Designing a minibinder for a Hydrogenophaga peptidoglycan-binding protein

The target is a peptidoglycan-binding protein from Hydrogenophaga: MTKEILAFCALKVCDSVALRDGGRLVHLSPYSTPEFPTGKDWPDIELANHNVFRLNAKNEVVWQVRRVENPGSPSWPDKHAMARQWHQQGLIDGAYTEDGYLDPFTRLAMDERAATDAEPQGIWRPGCVVYLLTRWWSYVLDPQTGIATCTGDQMK

The starting binder is: RRFYYHMKGDSKEEIIEVLRRFFAGMPPRYDKALKQLERLVRAVPESQMDPLVDYLRRRLDYYEAEQ

Structure prediction before any mutation:
């Protein structure tokens, strides 16, 4: 990750959750704010769509969130491949292939679902479930791996 | 009264009707966008309907945000 990308990410942090090991989860805002002149200035769509990080106590990246999509919503790479195919067929404008798949996490929520002991010992509170929400789907975040798995619950 | 543009499981005809209702409240400069989306819906094979719906939802979100 370049110095320019790190500086951009620092300006986008809109939420931070302290972890029991002295690290933290950070959520990069998907939206423009008065302090951040435009939300469309993401350096690339992969960063925008994976806008949650875990940092250790030394502020080093432990993981960037990874996404596992449900069967009814193809994985992020598959959506790009399909849009490129449609573009090659002349069915969509080339300008929409990248922008049409902007789908950042818009909310980090804790204890939103009925509590289970989803966290392994020592990372954050026992019985706390961390959810990540997009415009259309909810995901359960595994704190050890950084894998957000779609629950199949479709947002309205 | 709000329209939900929940198109999962809809037929192509139903999806096109959703698109037409959405764009009916939009300025005329969006007529080209509607025509492009209708062509896309008609051309996409049945095996690609799920990614099509995801794409359409994101495009409608984009147009709604422009307003």
């Amino acid at each position: 990750m370049t110095k320019e990308i790190l500086a951009f990410c620092a300006l986008k942090v809109c939420d931070s959750v302290a972890l029991r090991d002295g690290g933290r989860l950070v959520h990069l805002s998907p939206y423009s704010t008065p302090e951040f002149p435009t939300g469309k200035d993401w350096p690339d769509i992969e960063l925008a769509n994976h806008n949650v990080f875990r940092l250790n106590a030394k502020n080093e990246v432990v993981w960037q969130v990874r996404r596992v999509e449900n069967p009814g919503s193809p994985s992020w790479p598959d959506k790009h491949a399909m849009a490129r195919q449609w573009h090659q067929q002349g069915l969509i404008d080339g300008a929409y292939t990248e922008d049409g798949y902007l789908d950042p996490f818009t909310r980090l929520a804790m204890d939103e679902r009925a509590a289970t002991d989803a966290e392994p010992q020592g990372i954050w509170r026992p019985g706390c479930v961390v959810y990540l929400l997009t415009r259309w789907w909810s995901y359960v975040l595994d704190p050890q791996t950084g894998i957000a798995t779609c629950t199949g619950d479709q947002m309205k | 009264r709000r329209f939900y543009y929940h198109m999962k499981g809809d037929s192509k005809e139903e999806i096109i009707e959703v698109l037409r209702r959405f764009f009916a409240g939009m300025p005329p400069r969006y007529d080209k966008a509607l025509k492009q989306l209708e062509r896309l819906v008609r051309a996409v094979p049945e095996s690609q309907m799920d990614p099509l719906v995801d794409y359409l939802r994101r495009r409608l979100d984009y147009y709604e945000a422009e307003q």

Every structure and outcome here is a computed prediction, and no binding has been measured.

Is predicted binding diminished in the variant that changes the binder's arginine 39 to lysine, aspartate 54 to glutamate and tyrosine 55 to glutamine? Yes, greatly, so the starting binder remains the best design so far. Binder Tyr55, in helix 4, rests against target Trp86 and Ile92, while the other two residues only graze the target. The variant has no reliable placement. Losing an aromatic ring from a hydrophobic patch is a plausible cause, though the replacements are not tested separately.

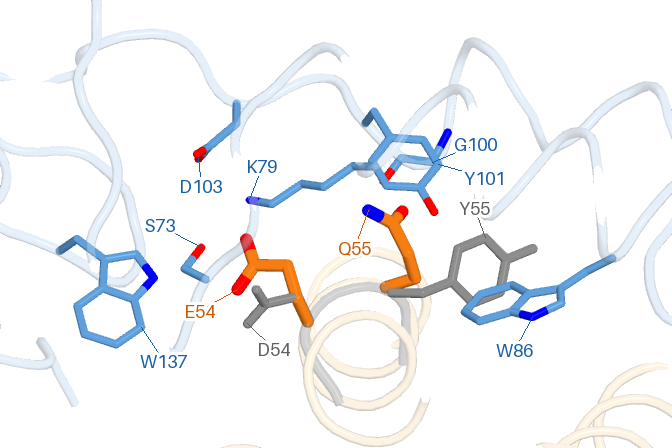
Tyrosine 55 to glutamine and aspartate 54 to glutamate are overlaid on the earlier pose, with old side chains gray, new ones orange and target residues, including Lys79 and Trp86, blue. Only one of the repeated predictions is pictured each time, with dashes for its possible hydrogen bonds; some don't hold up in repeat predictions, and the text doesn't count them.

Does changing leucine 40 to phenylalanine, alanine 43 to valine and aspartate 54 to serine improve predicted binding? No, it makes it much worse, and the variant is dropped. In binder helix 3, Leu40 nestles against target Trp86, Leu91 and Ile92, and Ala43 also meets that leucine. No dependable complex emerges after the change, perhaps because larger side chains crowd this patch.

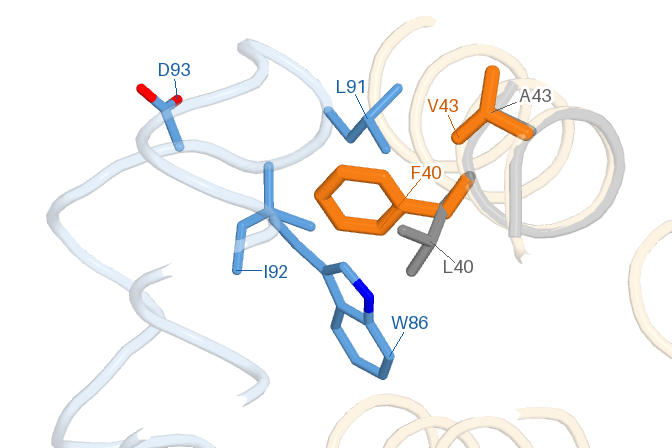
Leucine 40 to phenylalanine and alanine 43 to valine are overlaid on the earlier pose beside target Trp86, Leu91 and Ile92.

Would arginine 57 to glutamine tighten or loosen the modelled grip on the target? Loosen it, so the starting binder stands. Binder Arg57 lies against target Trp136, and with glutamine the binder's position becomes uncertain. Arginine's flat, charged tip suits aromatic rings, and that pairing may help anchor this particular design.

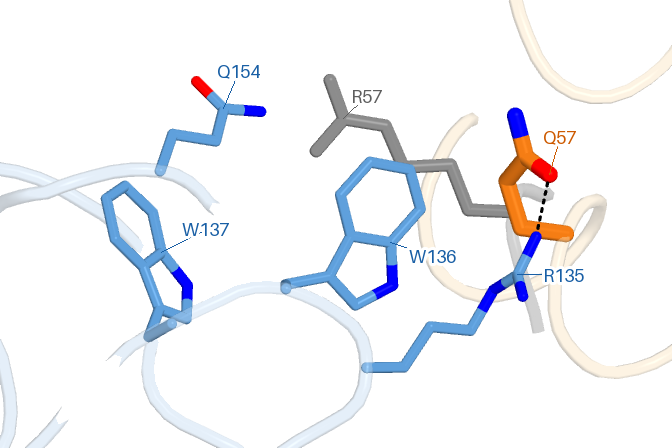
Arginine 57 to glutamine is shown with target Arg135, Trp136 and Trp137.

Suppose phenylalanine 3 to tyrosine, aspartate 50 to glutamate, proline 51 to tyrosine and arginine 57 to glutamine are introduced together. What happens to binding? It is predicted to improve greatly, and all four carry forward. Binder Pro51 meets only target Met82, whereas Tyr51 spreads across target Pro74, Asp78, Lys79, Met82 and Trp86. Binder Glu50 skims the surface, and Tyr3 and Gln57 make no lasting contact. The binder also shifts, bringing its Asp54 against target Pro74 and its Arg58 against target Trp76 and Tyr101. The broad new ring at 51 is a tempting explanation, but no variant isolates it. Gln57, harmful alone, is accommodated in this company.

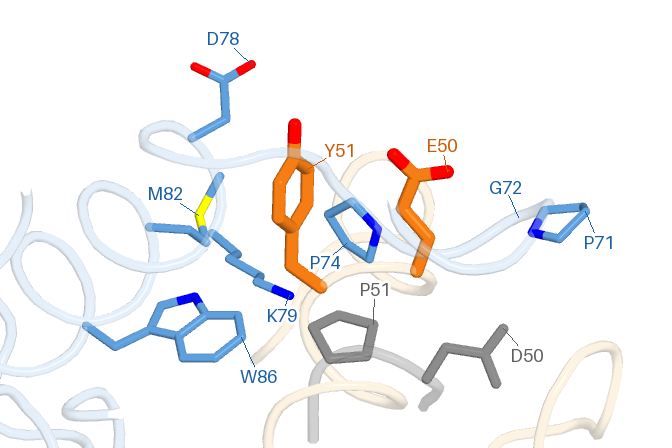
Proline 51 to tyrosine and aspartate 50 to glutamate are shown with target Pro74, Asp78, Lys79, Met82 and Trp86.

How does predicted affinity change with histidine 6 to methionine, methionine 7 to leucine and glutamate 66 to glutamine? It rises, and this becomes the best design so far. None of these positions holds a contact with the target before or after, but binder Tyr5 gains a hydrogen bond to the backbone of target Gly152. The effect may be indirect, through the way helix 1 settles.

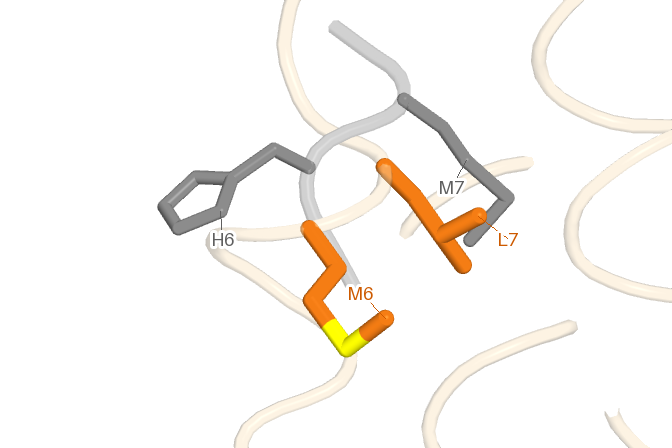
Histidine 6 to methionine and methionine 7 to leucine are shown with no target residue nearby.

How is predicted binding affected by tyrosine 30 to phenylalanine, aspartate 31 to glutamine and serine 47 to glutamate? Very negatively, and none is kept. These positions, in helix 3 and the following loop, engage the target in neither design. Elsewhere, binder Asp54 gains contact with target Lys79, but binder Tyr4 and Tyr5 leave target Trp137, and the bond to target Gly152 goes. The contacts do not explain how the disturbance travels.

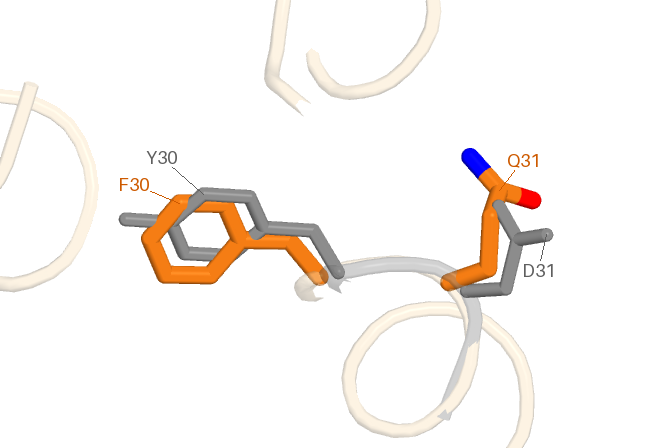
Tyrosine 30 to phenylalanine and aspartate 31 to glutamine are overlaid on the variant's pose, with no target residue nearby.

Is predicted binding diminished in the variant with arginine 1 to isoleucine, glutamate 50 to arginine and arginine 59 to glutamate? Yes, severely, and it is set aside. Beforehand, binder Arg1 brushes target Lys156, binder Glu50 leans on target Pro74, and binder Arg59 lies against target Tyr96. Afterwards, the binder cannot be placed with confidence. Two charges are reversed in helix 4, and glutamate is probably a poorer partner than arginine for the tyrosine ring.

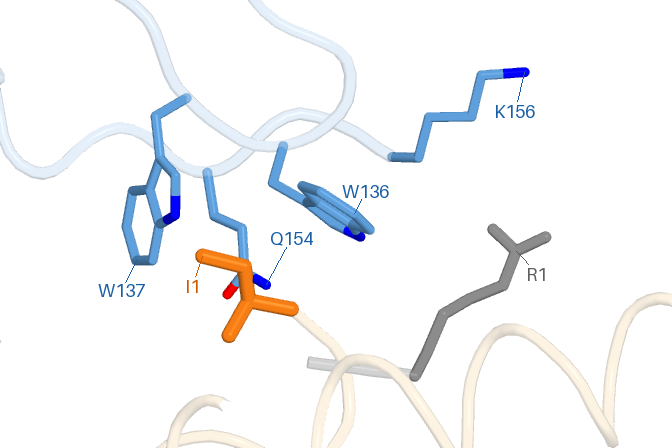
Arginine 1 to isoleucine is overlaid on the earlier pose near target Trp137, Gln154 and Lys156.

Does arginine 59 to valine improve predicted binding? No, it makes it far worse, so arginine stays. Valine gives up the contact with target Tyr96, and binder Tyr5, Lys8 and Arg39 lose their hydrogen bonds to the target backbone at Gly152, Pro71 and Gly90, respectively. This lone replacement suggests that a long side chain reaching the target's tyrosine steadies the wider interface. Valine's low preference for helices may also contribute.

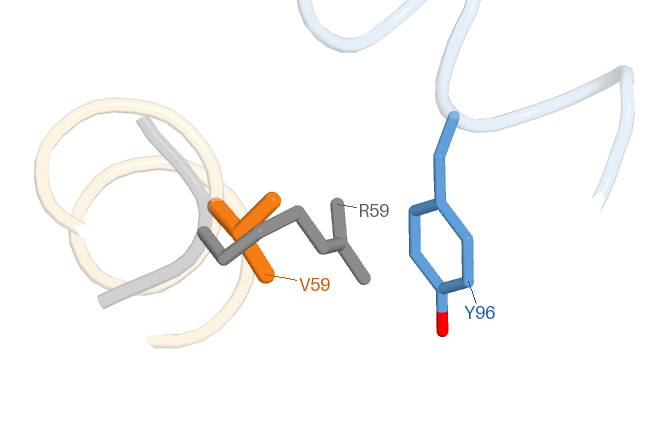
Arginine 59 to valine is shown with target Tyr96.

Would arginine 2 to lysine, tyrosine 4 to lysine and arginine 59 to lysine tighten or loosen the modelled grip? Loosen it considerably, and the variant is dropped. Binder Lys59 still reaches target Tyr96, but binder Lys2 and Lys4 find no steady partner. Target Trp137 loses both binder Tyr4 and Tyr5, and the bonds to target Gly152 and Pro71 disappear. The damage seems centered on the binder's N-terminal region, where lysine may substitute poorly for an aromatic ring.

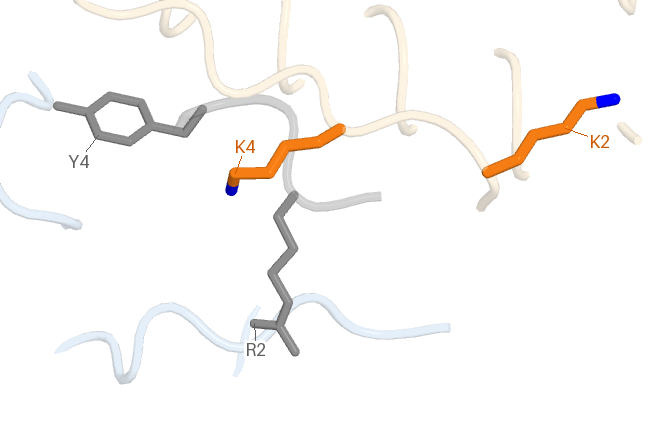
Tyrosine 4 to lysine and arginine 2 to lysine are overlaid on the variant's pose, with no target residue nearby.

How is predicted binding affected by arginine 1 to lysine, lysine 8 to leucine and glutamate 50 to leucine? Negatively, by a wide margin, so none carries forward. Binder position 1 stays marginal, and Leu50 merely brushes target Gly72 instead of resting on target Pro74. Leucine's side chain cannot replace the hydrogen bond from binder Lys8 to the backbone of target Pro71. Losing that tether might explain why binder Tyr5 also releases target Trp137 and Gly152.

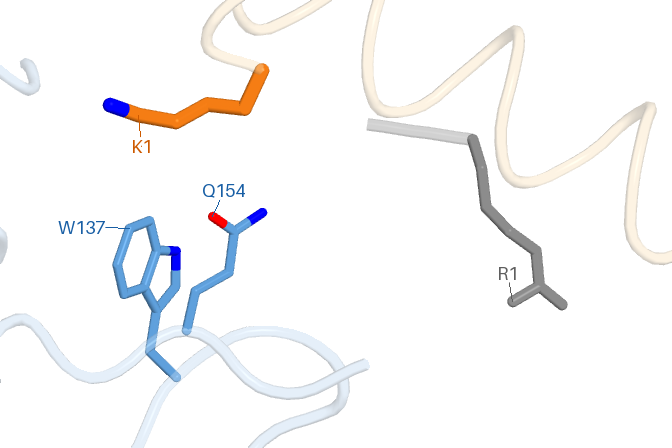
Arginine 1 to lysine is overlaid on the variant's pose near target Trp137 and Gln154.

What change in predicted affinity results from leucine 7 to methionine, glutamate 50 to aspartate, glutamine 57 to isoleucine and tyrosine 62 to arginine? It falls steeply, and the best design so far stands. The binder's shorter Asp50 only grazes target Gly72 and Pro74, and its Ile57 loses faint contacts around target Trp136. Binder position 62 trades one glancing contact for others, and position 7 remains unengaged. These small differences do not readily explain so large a fall.

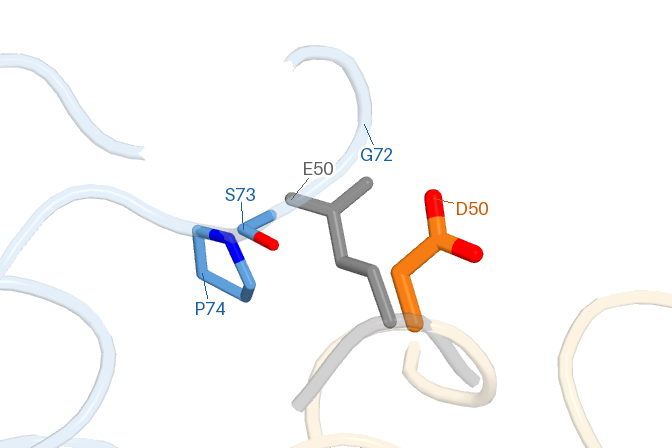
Glutamate 50 to aspartate is shown with target Gly72, Ser73 and Pro74.

How is predicted binding affected by tyrosine 5 to leucine, glutamate 50 to tyrosine, tyrosine 55 to isoleucine and tyrosine 63 to leucine? It suffers heavily, and the variant is discarded. No trustworthy arrangement of the complex remains. Beforehand, binder Tyr5 meets target Trp137 and bonds to target Gly152, while binder Tyr55 spans target Trp86, Ile92 and Tyr101. The aliphatic replacements lack tyrosine's ring and hydroxyl, so hydrophobicity alone may not suffice.

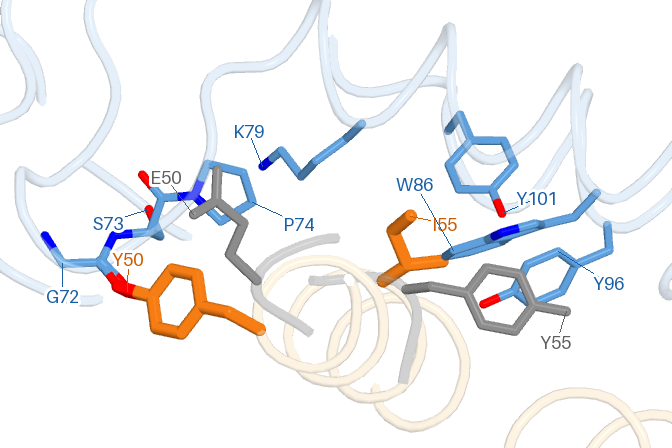
Tyrosine 55 to isoleucine and glutamate 50 to tyrosine are shown with target Pro74, Trp86 and Tyr101.

Is predicted binding diminished in the variant with glutamate 50 to glutamine, tyrosine 55 to methionine and arginine 58 to tyrosine? Yes, sharply, and it is not kept. Binder Arg58, although near the like charge of target Lys79, forms a salt bridge with target Asp103, bonds to the backbone of target Gly100 and lies among target Trp76, Tyr101 and Trp136. Uncharged tyrosine meets only target Arg135. Binder Gln50 retains target Pro74 and binder Met55 retains target Trp86, but the binder shifts and its helix 1 tyrosines change partners. The lost salt bridge plausibly contributes.

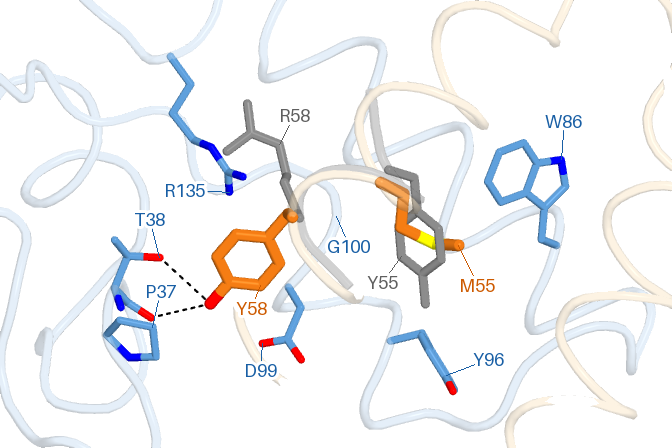
Arginine 58 to tyrosine and tyrosine 55 to methionine are overlaid on the variant's pose near target Trp86, Tyr96 and Arg135.

Does changing tyrosine 5 to leucine, tyrosine 51 to methionine and arginine 58 to asparagine improve predicted binding? No, it makes it much worse, and all three are dropped. In a shifted complex, binder Leu5 has no stable partner, and binder Met51 misses target Lys79 and Trp86. Binder Asn58 bonds to the backbone of target Leu102 but cannot form the salt bridge. The smaller side chains appear to cover this surface less well.

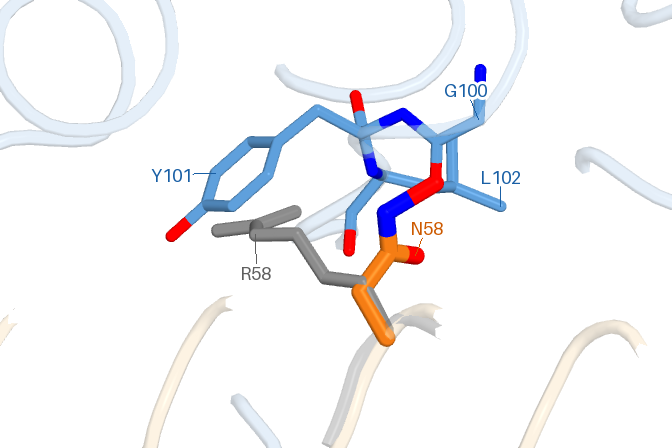
Arginine 58 to asparagine is overlaid on the variant's pose near target Gly100, Tyr101 and Leu102.

Would arginine 39 to lysine, leucine 40 to glycine, alanine 43 to glycine and tyrosine 55 to methionine tighten or loosen the modelled grip? Loosen it greatly, so none is retained. The binder docks differently, with Lys39 missing the bond to target Gly90 and Met55 meeting target Ile92 and Tyr96 but not Trp86. The glycines keep only a faint touch on target Leu91. Having no side chains, they probably both strip the hydrophobic patch and destabilize helix 3.

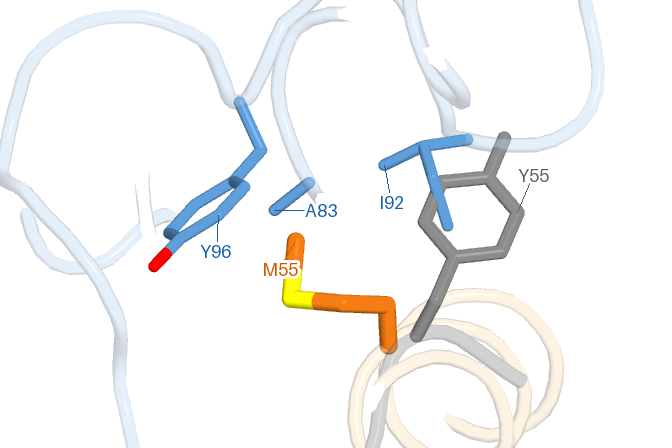
Tyrosine 55 to methionine is overlaid on the variant's pose near target Ala83, Ile92 and Tyr96.

Suppose aspartate 10 to leucine is introduced into the binder. What happens to its binding? It is expected to improve, and the replacement is kept. Neither residue at this loop position makes a lasting contact with the target, so direct contacts do not explain the gain. Leucine might help position the loop and neighboring helix 1.

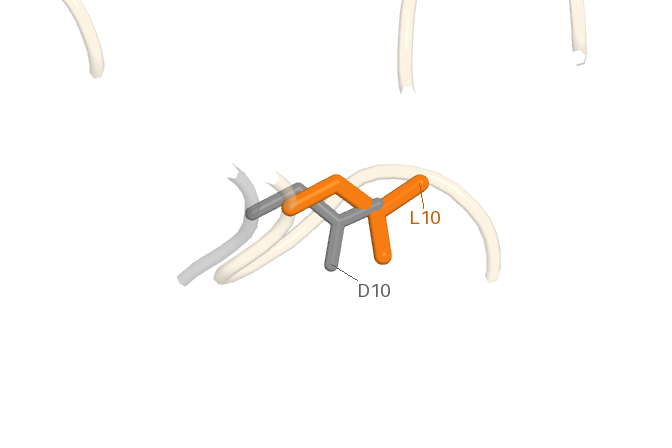
Aspartate 10 to leucine is shown with no target residue nearby.

That variant is the best overall, predicted to bind far better than the starting binder: RRYYYMLKGLSKEEIIEVLRRFFAGMPPRYDKALKQLERLVRAVPESQMEYLVDYLQRRLDYYEAQQ

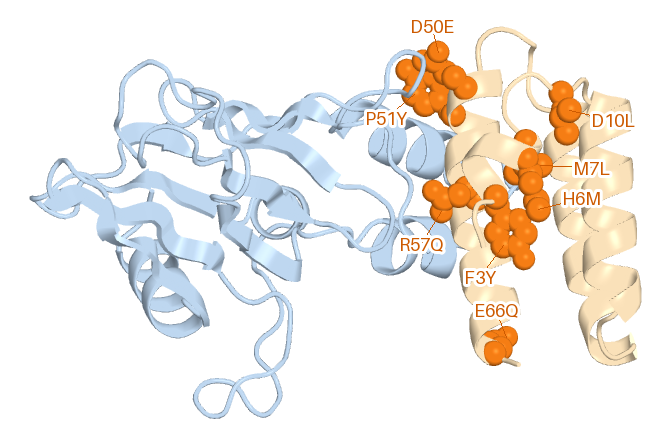
The final complex is shown with the target pale blue, the binder pale orange and side chains that differ from the start as orange spheres.

The predictions favor a hydrophobic core around target Met82, Trp86, Leu91 and Ile92. The binder supplies broad aromatic rings at Tyr51 and Tyr55, aliphatic side chains at Leu40, Ala43 and Val44, and a hydrogen bond from Gln48. Beside this core they favor complementary charges, with binder Asp54, Arg58 and Asp61 pairing with target Lys79, Asp103 and Arg135, respectively, and the binder's long Arg59 reaching target Tyr96. They also favor a second foothold, where binder Tyr4 and Tyr5 rest on target Trp137 and, with binder Lys8, form hydrogen bonds to target loops.

The predictions disfavor valine at binder position 59 and, on evidence from combined replacements only, removing the interface tyrosines or Arg58, or putting bulkier residues or glycine at positions 40 and 43. Positions away from the interface also deserve care, since replacements there move predicted binding in both directions.